The binding site on calcium and integrin-binding family member 2, from Osteoglossocephalai, posed a problem of mixed chemistry. Aliphatic and aromatic side chains lay among acidic and basic ones, and a 64-residue helical minibinder had to cover the nonpolar surface while accommodating the charges. Every structure and binding effect described here was computed, not measured.

Target sequence: MGNKQTIFTDEQLDAYQDCTFFTRKEILRLHGRYHELAPHLVPMDYTNDPDCKLPLALIVNMPELKENPFRNRIVEAFSEDGMGNLSFNEFVDMFSVLSETAPRELKAIYAFKIYADFNVDNFLCKEDLEKTLNKLTKEELTPEEVDLVCEKTIEEADLDGDNKLSFADFENMISRAPDFLSTFHIRI

Starting binder sequence: SKYKYMFLIIMMGASFSKVNDLYQEAKEILKDTDDQEEIDELFKEKMEELQKEVANEFRELINQ

Predicted starting complex, target first:
């Protein structure tokens, strides 16, 4: 049940509209969803810009996330601390990038970070591929099958023989399938 | 194509829309229930089916 008092100033709502792909109503709904995760911790009054962060363990309990195999990676990718502790601003940013209207360049950056760059080194190595493949398949592939898929992936794209694939190669591949990025979203 | 395996990994990983569609489908099937736990369980079953389907696509690719 919503609160009829002011949660944000008009200036705060304008700032959210300038920095995200959301309307005022959507920002208020997102605050409601964030508050629901921990009602005793999340303020109803944000006019003073409170220092509230929720841990990953609470955020991944959202119905939209809890069965997503990349849920931890998603939340971690949008956290400033890299640990998945999200302020409301970071929570809004996460769903803004994952909205249907976010631009392809922005989605490509986060898609790479979530699926492919577990080591956060801006390259896709064999370990990253193995982790991604196991998450996609819920470990239904045998170790031999995983190894073969990862070997074939590296073989087809490794230009320097260093067993690493660059973000540029990833982005180039995505640009050839523009509908791919339009499906990179979570409706909230 | 040159990026056959990489492209498949990327396409399957980007099926967040498909994950969200499976959640909405579970909600629609159980729309007359007021039980989020049943919806979550059906969603989980649908996700497991998707992940098995993805595994089979990689197996087919290996065996070409």
């Amino acid at each position: 049940m919503g609160n009829k008092q002011t949660i944000f100033t008009d200036e705060q709502l304008d700032a959210y509209q300038d920095c995200t792909f959301f309307t005022r109503k959507e920002i208020l709904r997102l605050h409601g969803r964030y508050h629901e995760l921990a009602p005793h911790l999340v303020p109803m009054d944000y006019t003073n810009d409170p220092d509230c962060k929720l841990p990953l363990a609470l955020i991944v309990n959202m119905p939209e996330l809890k069965e997503n195999p990349f849920r931890n990676r998603i939340v971690e990718a949008f956290s400033e601390d890299g640990m998945g502790n999200l302020s409301f601003n970071e929570f809004v940013d996460m769903f803004s990038v994952l909205s249907e209207t976010a631009p392809r360049e922005l989605k490509a950056i986060y898609a790479f970070k979530i699926y492919a760059d577990f080591n956060v080194d801006n390259f896709l190595c064999k370990e990253d591929l193995e982790k991604t493949l196991n998450k996609l398949t819920k470990e239904e592939l045998t170790p031999e099958e995983v190894d073969l898929v990862c070997e074939k992936t590296i073989e087809e794209a490794d230009l320097d023989g260093d067993n690493k694939l660059s973000f540029a190669d990833f982005e180039n591949m995505i640009s050839r399938a523009p509908d791919f990025l339009s499906t990179f979203h979570i409706r909230i | 194509s040159k990026y056959k395996y990489m492209f498949l990994i990327i396409m399957m990983g980007a099926s967040f829309s498909k994950v969200n569609d499976l959640y909405q489908e579970a909600k629609e099937i159980l729309k007359d229930t007021d039980d989020q736990e049943e919806i979550d369980e059906l969603f989980k079953e649908k996700m497991e089916e998707l992940q098995k389907e993805v595994a089979n696509e990689f197996r087919e690719l290996i065996n070409q």

## Trial 1: Met11Phe

Met11, in the binder's first helix, rested against target Phe180. With Met11Phe in place, predicted binding was about the same. The ring met target Asp179 instead, suggesting that the original contact contributed little.

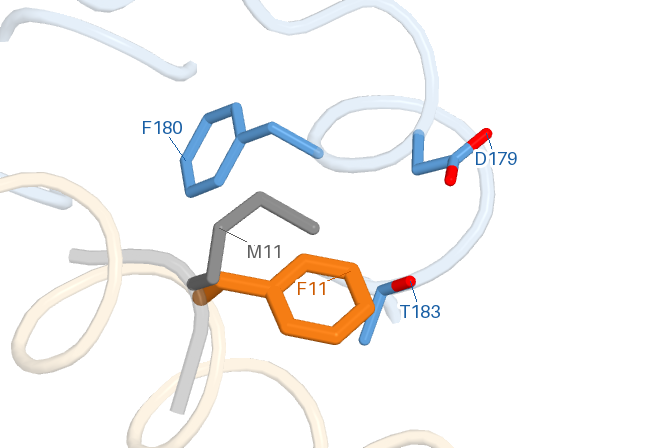
Met11Phe near target Asp179, Phe180 and Thr183, with the old side chain gray, the new one orange and target residues blue. Dashes in these pictures mark polar contacts in a single prediction; the text follows the consensus of the predictions, so the two can differ.

## Trial 2: Phe58Trp + Arg59Met

In the binder's second helix, Phe58 touched target Leu133 and Val149. Arg59 formed a salt bridge with target Glu145, hydrogen-bonded to the Glu140 backbone and lay against Leu141. Modeling suggested a large loss of affinity upon the double change. No reliable bound arrangement emerged, so contacts could not apportion the blame.

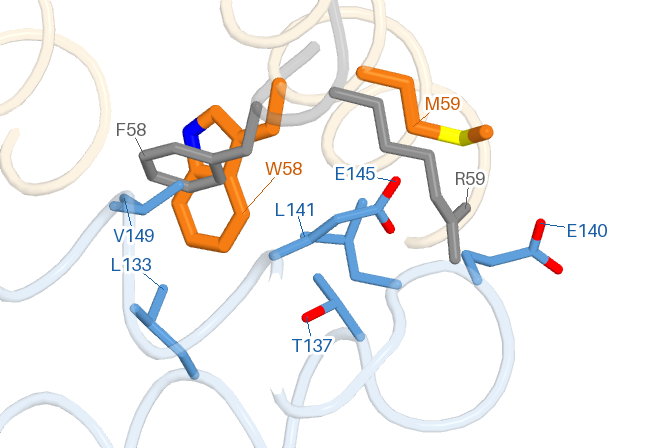
Phe58Trp + Arg59Met among target Leu133, Glu140, Leu141, Glu145 and Val149.

## Trial 3: Lys52Asn + Phe58Arg

Lys52, also in the second helix, leaned on target Glu140, while Phe58 covered target Leu133 and Val149. Judged against the working design, this variant's predicted hold was far looser, and its placement was uncertain. Burying arginine's charge among nonpolar groups was a plausible cause, although neither change was tested alone.

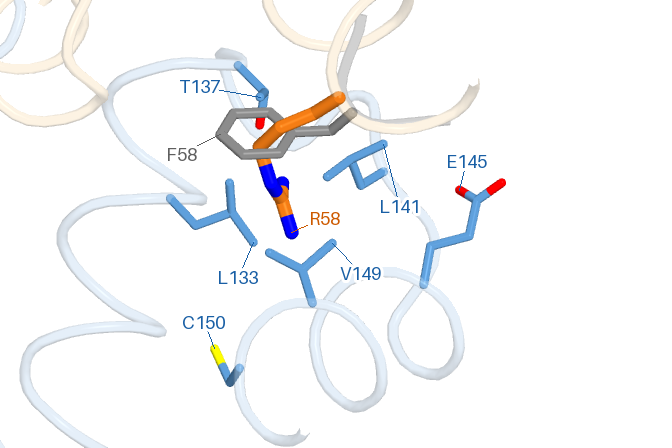
Phe58Arg, superimposed on the earlier design's pose, near target Leu133, Leu141 and Val149.

## Trial 4: Met11Arg + Glu48Asn

Binder Met11 touched target Phe180, and Glu48, in the second helix, paired with target Lys138. With both changes in place, the binder was expected to bind about as well as before. Arg11 only grazed target Asp179 and Thr183. Asn48 hydrogen-bonded to Lys138, perhaps compensating for the lost salt bridge.

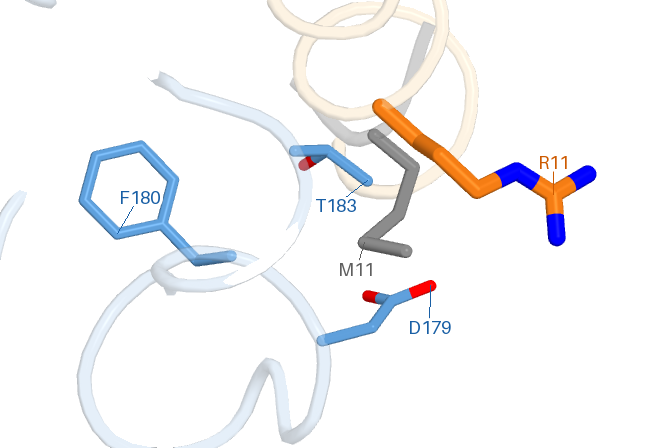
Met11Arg beside target Asp179, Phe180 and Thr183.

## Trial 5: Phe58Trp

Here the binder ring lying on target Leu133 and Val149 was enlarged on its own. Modeling indicated that the binder lost affinity. Trp58 kept both partners, but binder Met11 parted from target Phe180, and Val54 from target Leu136. The bulkier indole probably disturbed the fit. The milder loss than in trial 2 implied that Arg59Met had added to the damage there.

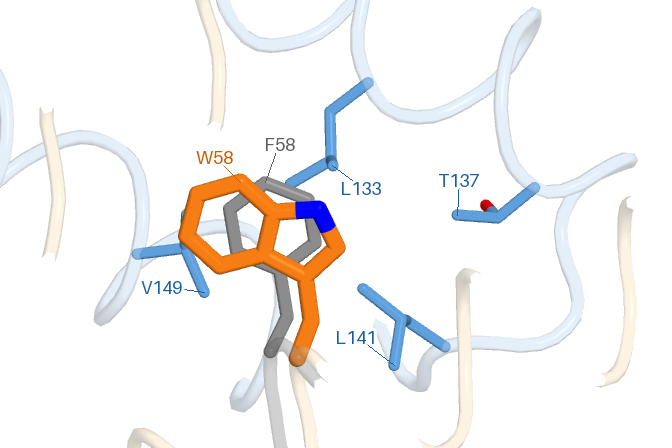
Phe58Trp among target Leu133, Thr137, Leu141 and Val149.

## Trial 6: Ile10Arg

Ile10, in the first helix, sat against target Phe170, Met173 and Phe180. Compared with the working design, the Ile10Arg variant's computed hold was far firmer, and the change was carried forward.

Arg10 touched target Ala177 and formed a salt bridge with Asp179. The binder shifted: its Leu8 reached target Leu133, Tyr5 gained a backbone hydrogen bond to target Thr153, and Tyr3 left target Ala157 and Met173 for Arg176. Arginine can lay its aliphatic stem on nonpolar surface while its tip reaches a carboxylate, and the gain probably reflected both that pairing and the new seating.

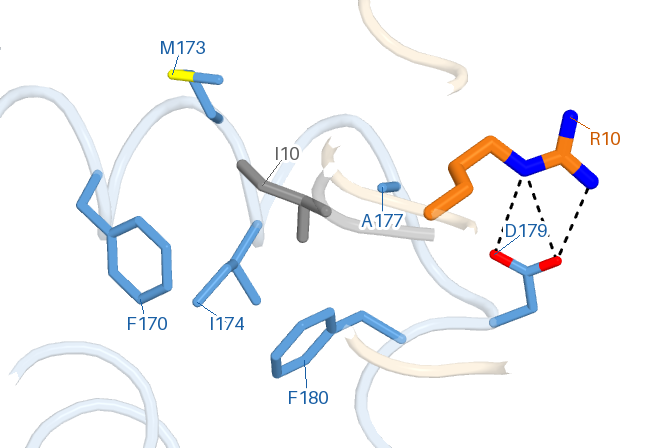
Ile10Arg with target Phe170, Met173, Ala177, Asp179 and Phe180.

## Trial 7: Phe43His

Phe43, in the second helix, lay against target Glu67. With Phe43His in place, the binder was predicted to bind better, and this became the working design. His43 kept the same partner, while binder Ile9 gained contact with target Phe180 and Tyr5 lost its bond to target Thr153. A polar ring may have suited the acidic neighbor better, though no hydrogen bond between them appeared.

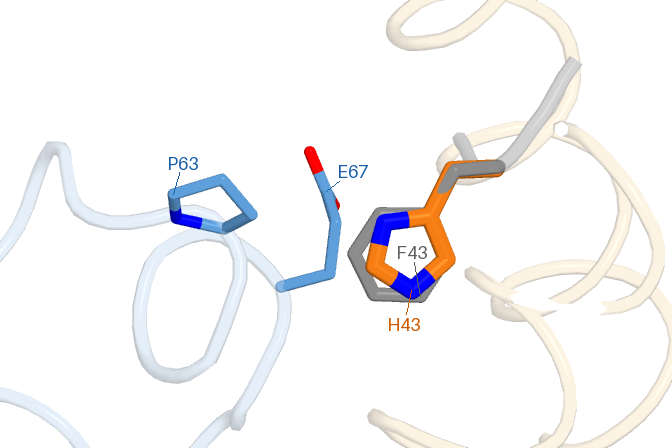
Phe43His beside target Pro63 and Glu67.

## Trial 8: Gly13Ser + Glu48Asp

Gly13, in the first helix, made a backbone hydrogen bond to target Thr183, and binder Glu48 paired with target Lys138. Modeling suggested that affinity fell upon these changes. Asp48 kept the salt bridge, while Ser13 hydrogen-bonded to Thr183 and touched target Phe180 and Phe184. However, binder Ile9 lost Phe180, and Ala14 lost its backbone bond to Thr183. Either crowding by serine or the shorter reach of aspartate could have been responsible.

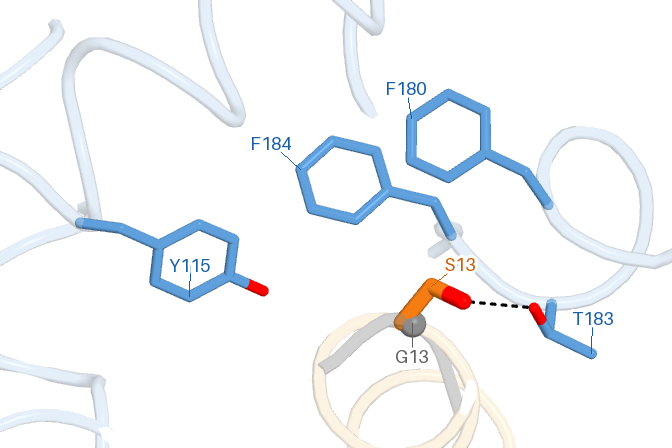
Gly13Ser among target Tyr115, Phe180, Thr183 and Phe184.

## Trial 9: Ser15Ala

Ser15, in the first helix, only brushed target Phe70 and Leu136. Against the working design, the variant's predicted hold was neither clearly firmer nor looser. Alanine made the same glancing contacts, so the hydroxyl seemed dispensable. The change was not kept.

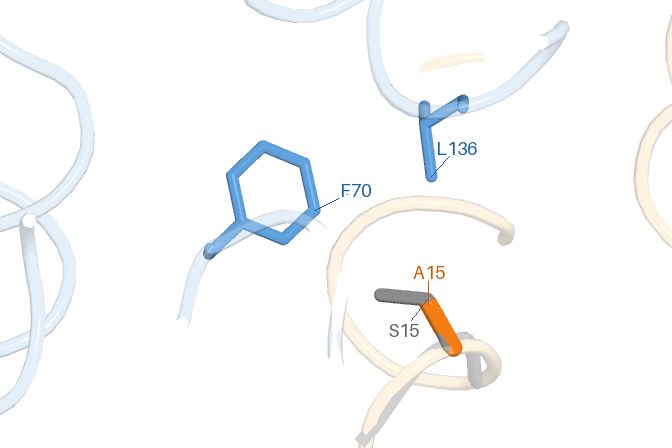
Ser15Ala near target Phe70 and Leu136.

## Trial 10: Tyr3Arg

Tyr3, in the binder's opening loop, rested on target Arg176. With Tyr3Arg in place, computed binding stayed about level. Arg3 still touched Arg176, bringing like charges together; loop flexibility and surrounding water may have softened the repulsion.

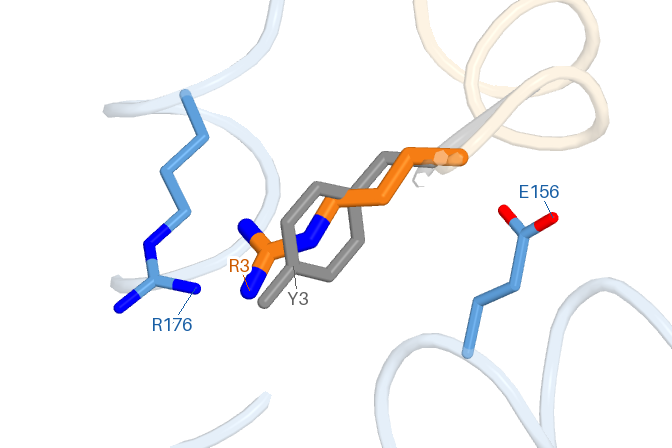
Tyr3Arg near target Glu156 and Arg176.

## Trial 11: Phe16His

Phe16, in the first helix, nestled among target Phe70, Ile74, Leu98, Phe184 and Ile186. Modeling suggested that the binder roughly retained its affinity upon Phe16His, which was not adopted. Histidine gave up Leu98 and Ile186 but hydrogen-bonded to target Asn68 and Tyr115, apparently an even exchange of nonpolar for polar contact.

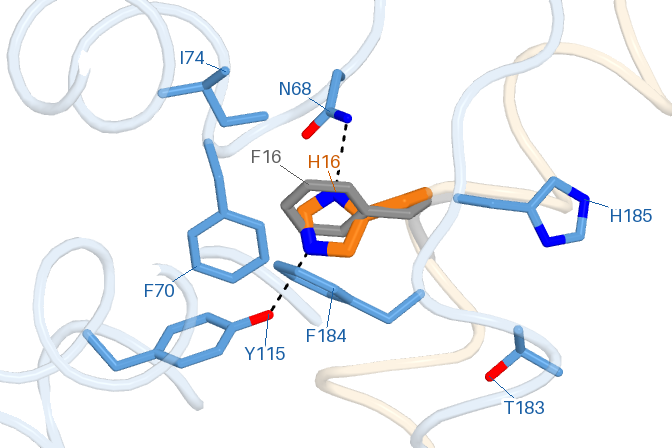
Phe16His among target Asn68, Phe70, Ile74, Tyr115 and Phe184.

## Trial 12: Phe16His + Ser17Glu

Binder Phe16 occupied that nonpolar cluster, while Ser17 touched target His185 and hydrogen-bonded to the Thr183 backbone through both its own backbone and its hydroxyl. Relative to the working design, the variant's predicted hold was looser.

His16 again bonded to target Asn68 and Tyr115. Glu17 formed a salt bridge with target Arg187 but lost the bonds to Thr183. Since Phe16His alone had been neutral, Ser17Glu was the likely cause, its ion pair apparently a poor substitute for closely fitted hydrogen bonds.

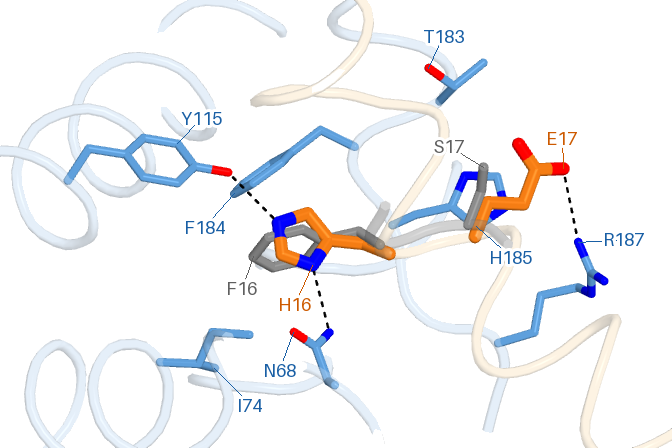
Phe16His + Ser17Glu with target Asn68, Tyr115, Thr183, His185 and Arg187.

## Trial 13: Arg59Gly

Binder Arg59 engaged target Glu145, Leu141 and the Glu140 backbone. With Arg59Gly in place, the binder was expected to bind worse. Glycine scarcely reached Leu141 and made neither the salt bridge nor the hydrogen bond. Those losses probably explained the result, perhaps together with glycine's low helix propensity.

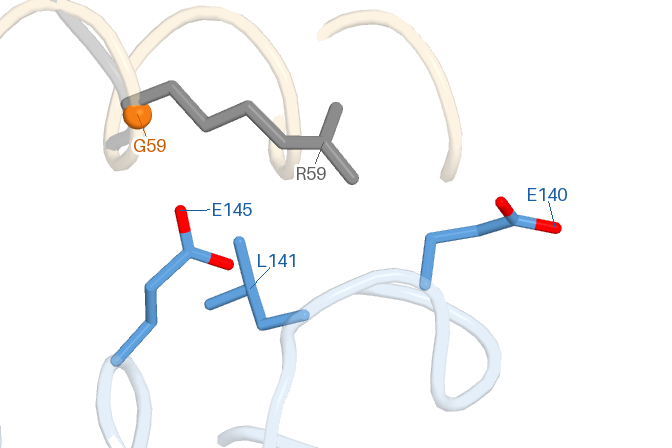
Arg59Gly beside target Glu140, Leu141 and Glu145.

## Trial 14: Ser15Ala + Leu50Trp

Binder Ser15 skimmed target Phe70 and Leu136, and Leu50, in the second helix, had no lasting target contact. Modeling suggested that the binder gained affinity, and both changes entered the working design. Ala15 remained peripheral, whereas Trp50 reached target Leu136, as did binder Met11. Because Ser15Ala alone had been neutral, the gain likely came from the large indole covering nonpolar surface beyond leucine's reach.

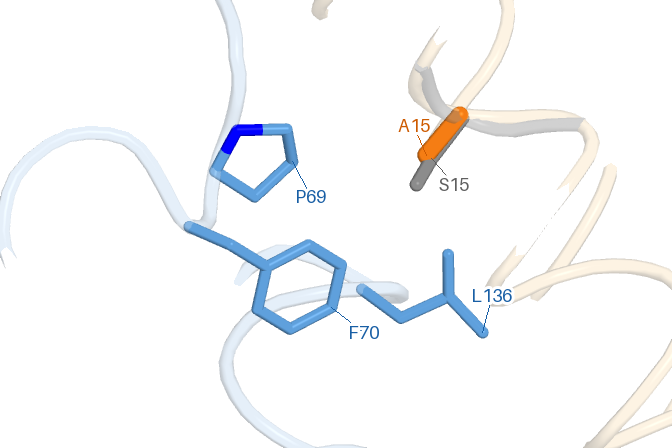
Ser15Ala near target Pro69, Phe70 and Leu136.

## Trial 15: Tyr5Phe

Tyr5, in the first helix, lay along target Val149, Lys152, Thr153 and Glu156, with backbone hydrogen bonds to the last two. Judged against the working design, the variant's computed hold was about as firm, and tyrosine stayed. Phe5 lost the bond to Thr153 but covered the same residues, suggesting that the hydroxyl mattered little.

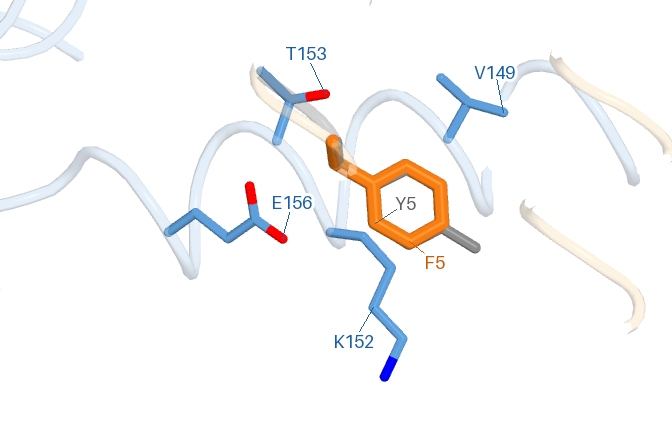
Tyr5Phe against target Val149, Lys152, Thr153 and Glu156.

## The resulting design

The best design carried Ile10Arg + Ser15Ala + Phe43His + Leu50Trp. Its interface was modeled with confidence, and it was predicted to bind far better than the start.

Final binder sequence: SKYKYMFLIRMMGAAFSKVNDLYQEAKEILKDTDDQEEIDELHKEKMEEWQKEVANEFRELINQ

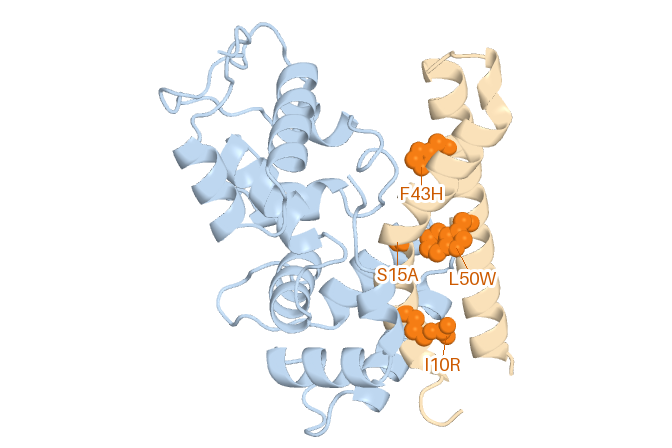
The whole final complex, with the target pale blue, the binder pale orange and side chains differing from the start as orange spheres.

The predictions favored a binder with arginines at positions 10 and 59, paired with target Asp179 and Glu145. For the nonpolar surface, they favored phenylalanine at binder position 58, against target Leu133 and Val149, and probably tryptophan at 50, over target Leu136. Histidine was preferred at 43, beside target Glu67, and the results supported keeping binder Gly13 and Ser17 next to target Thr183.

Binder positions 3, 5, 11, 15 and 16 tolerated the replacements tried. The predictions argued against extra bulk, and probably charge, at 58, against removing the arginine at 59, against glutamate at 17, and against combining serine at 13 with aspartate at 48.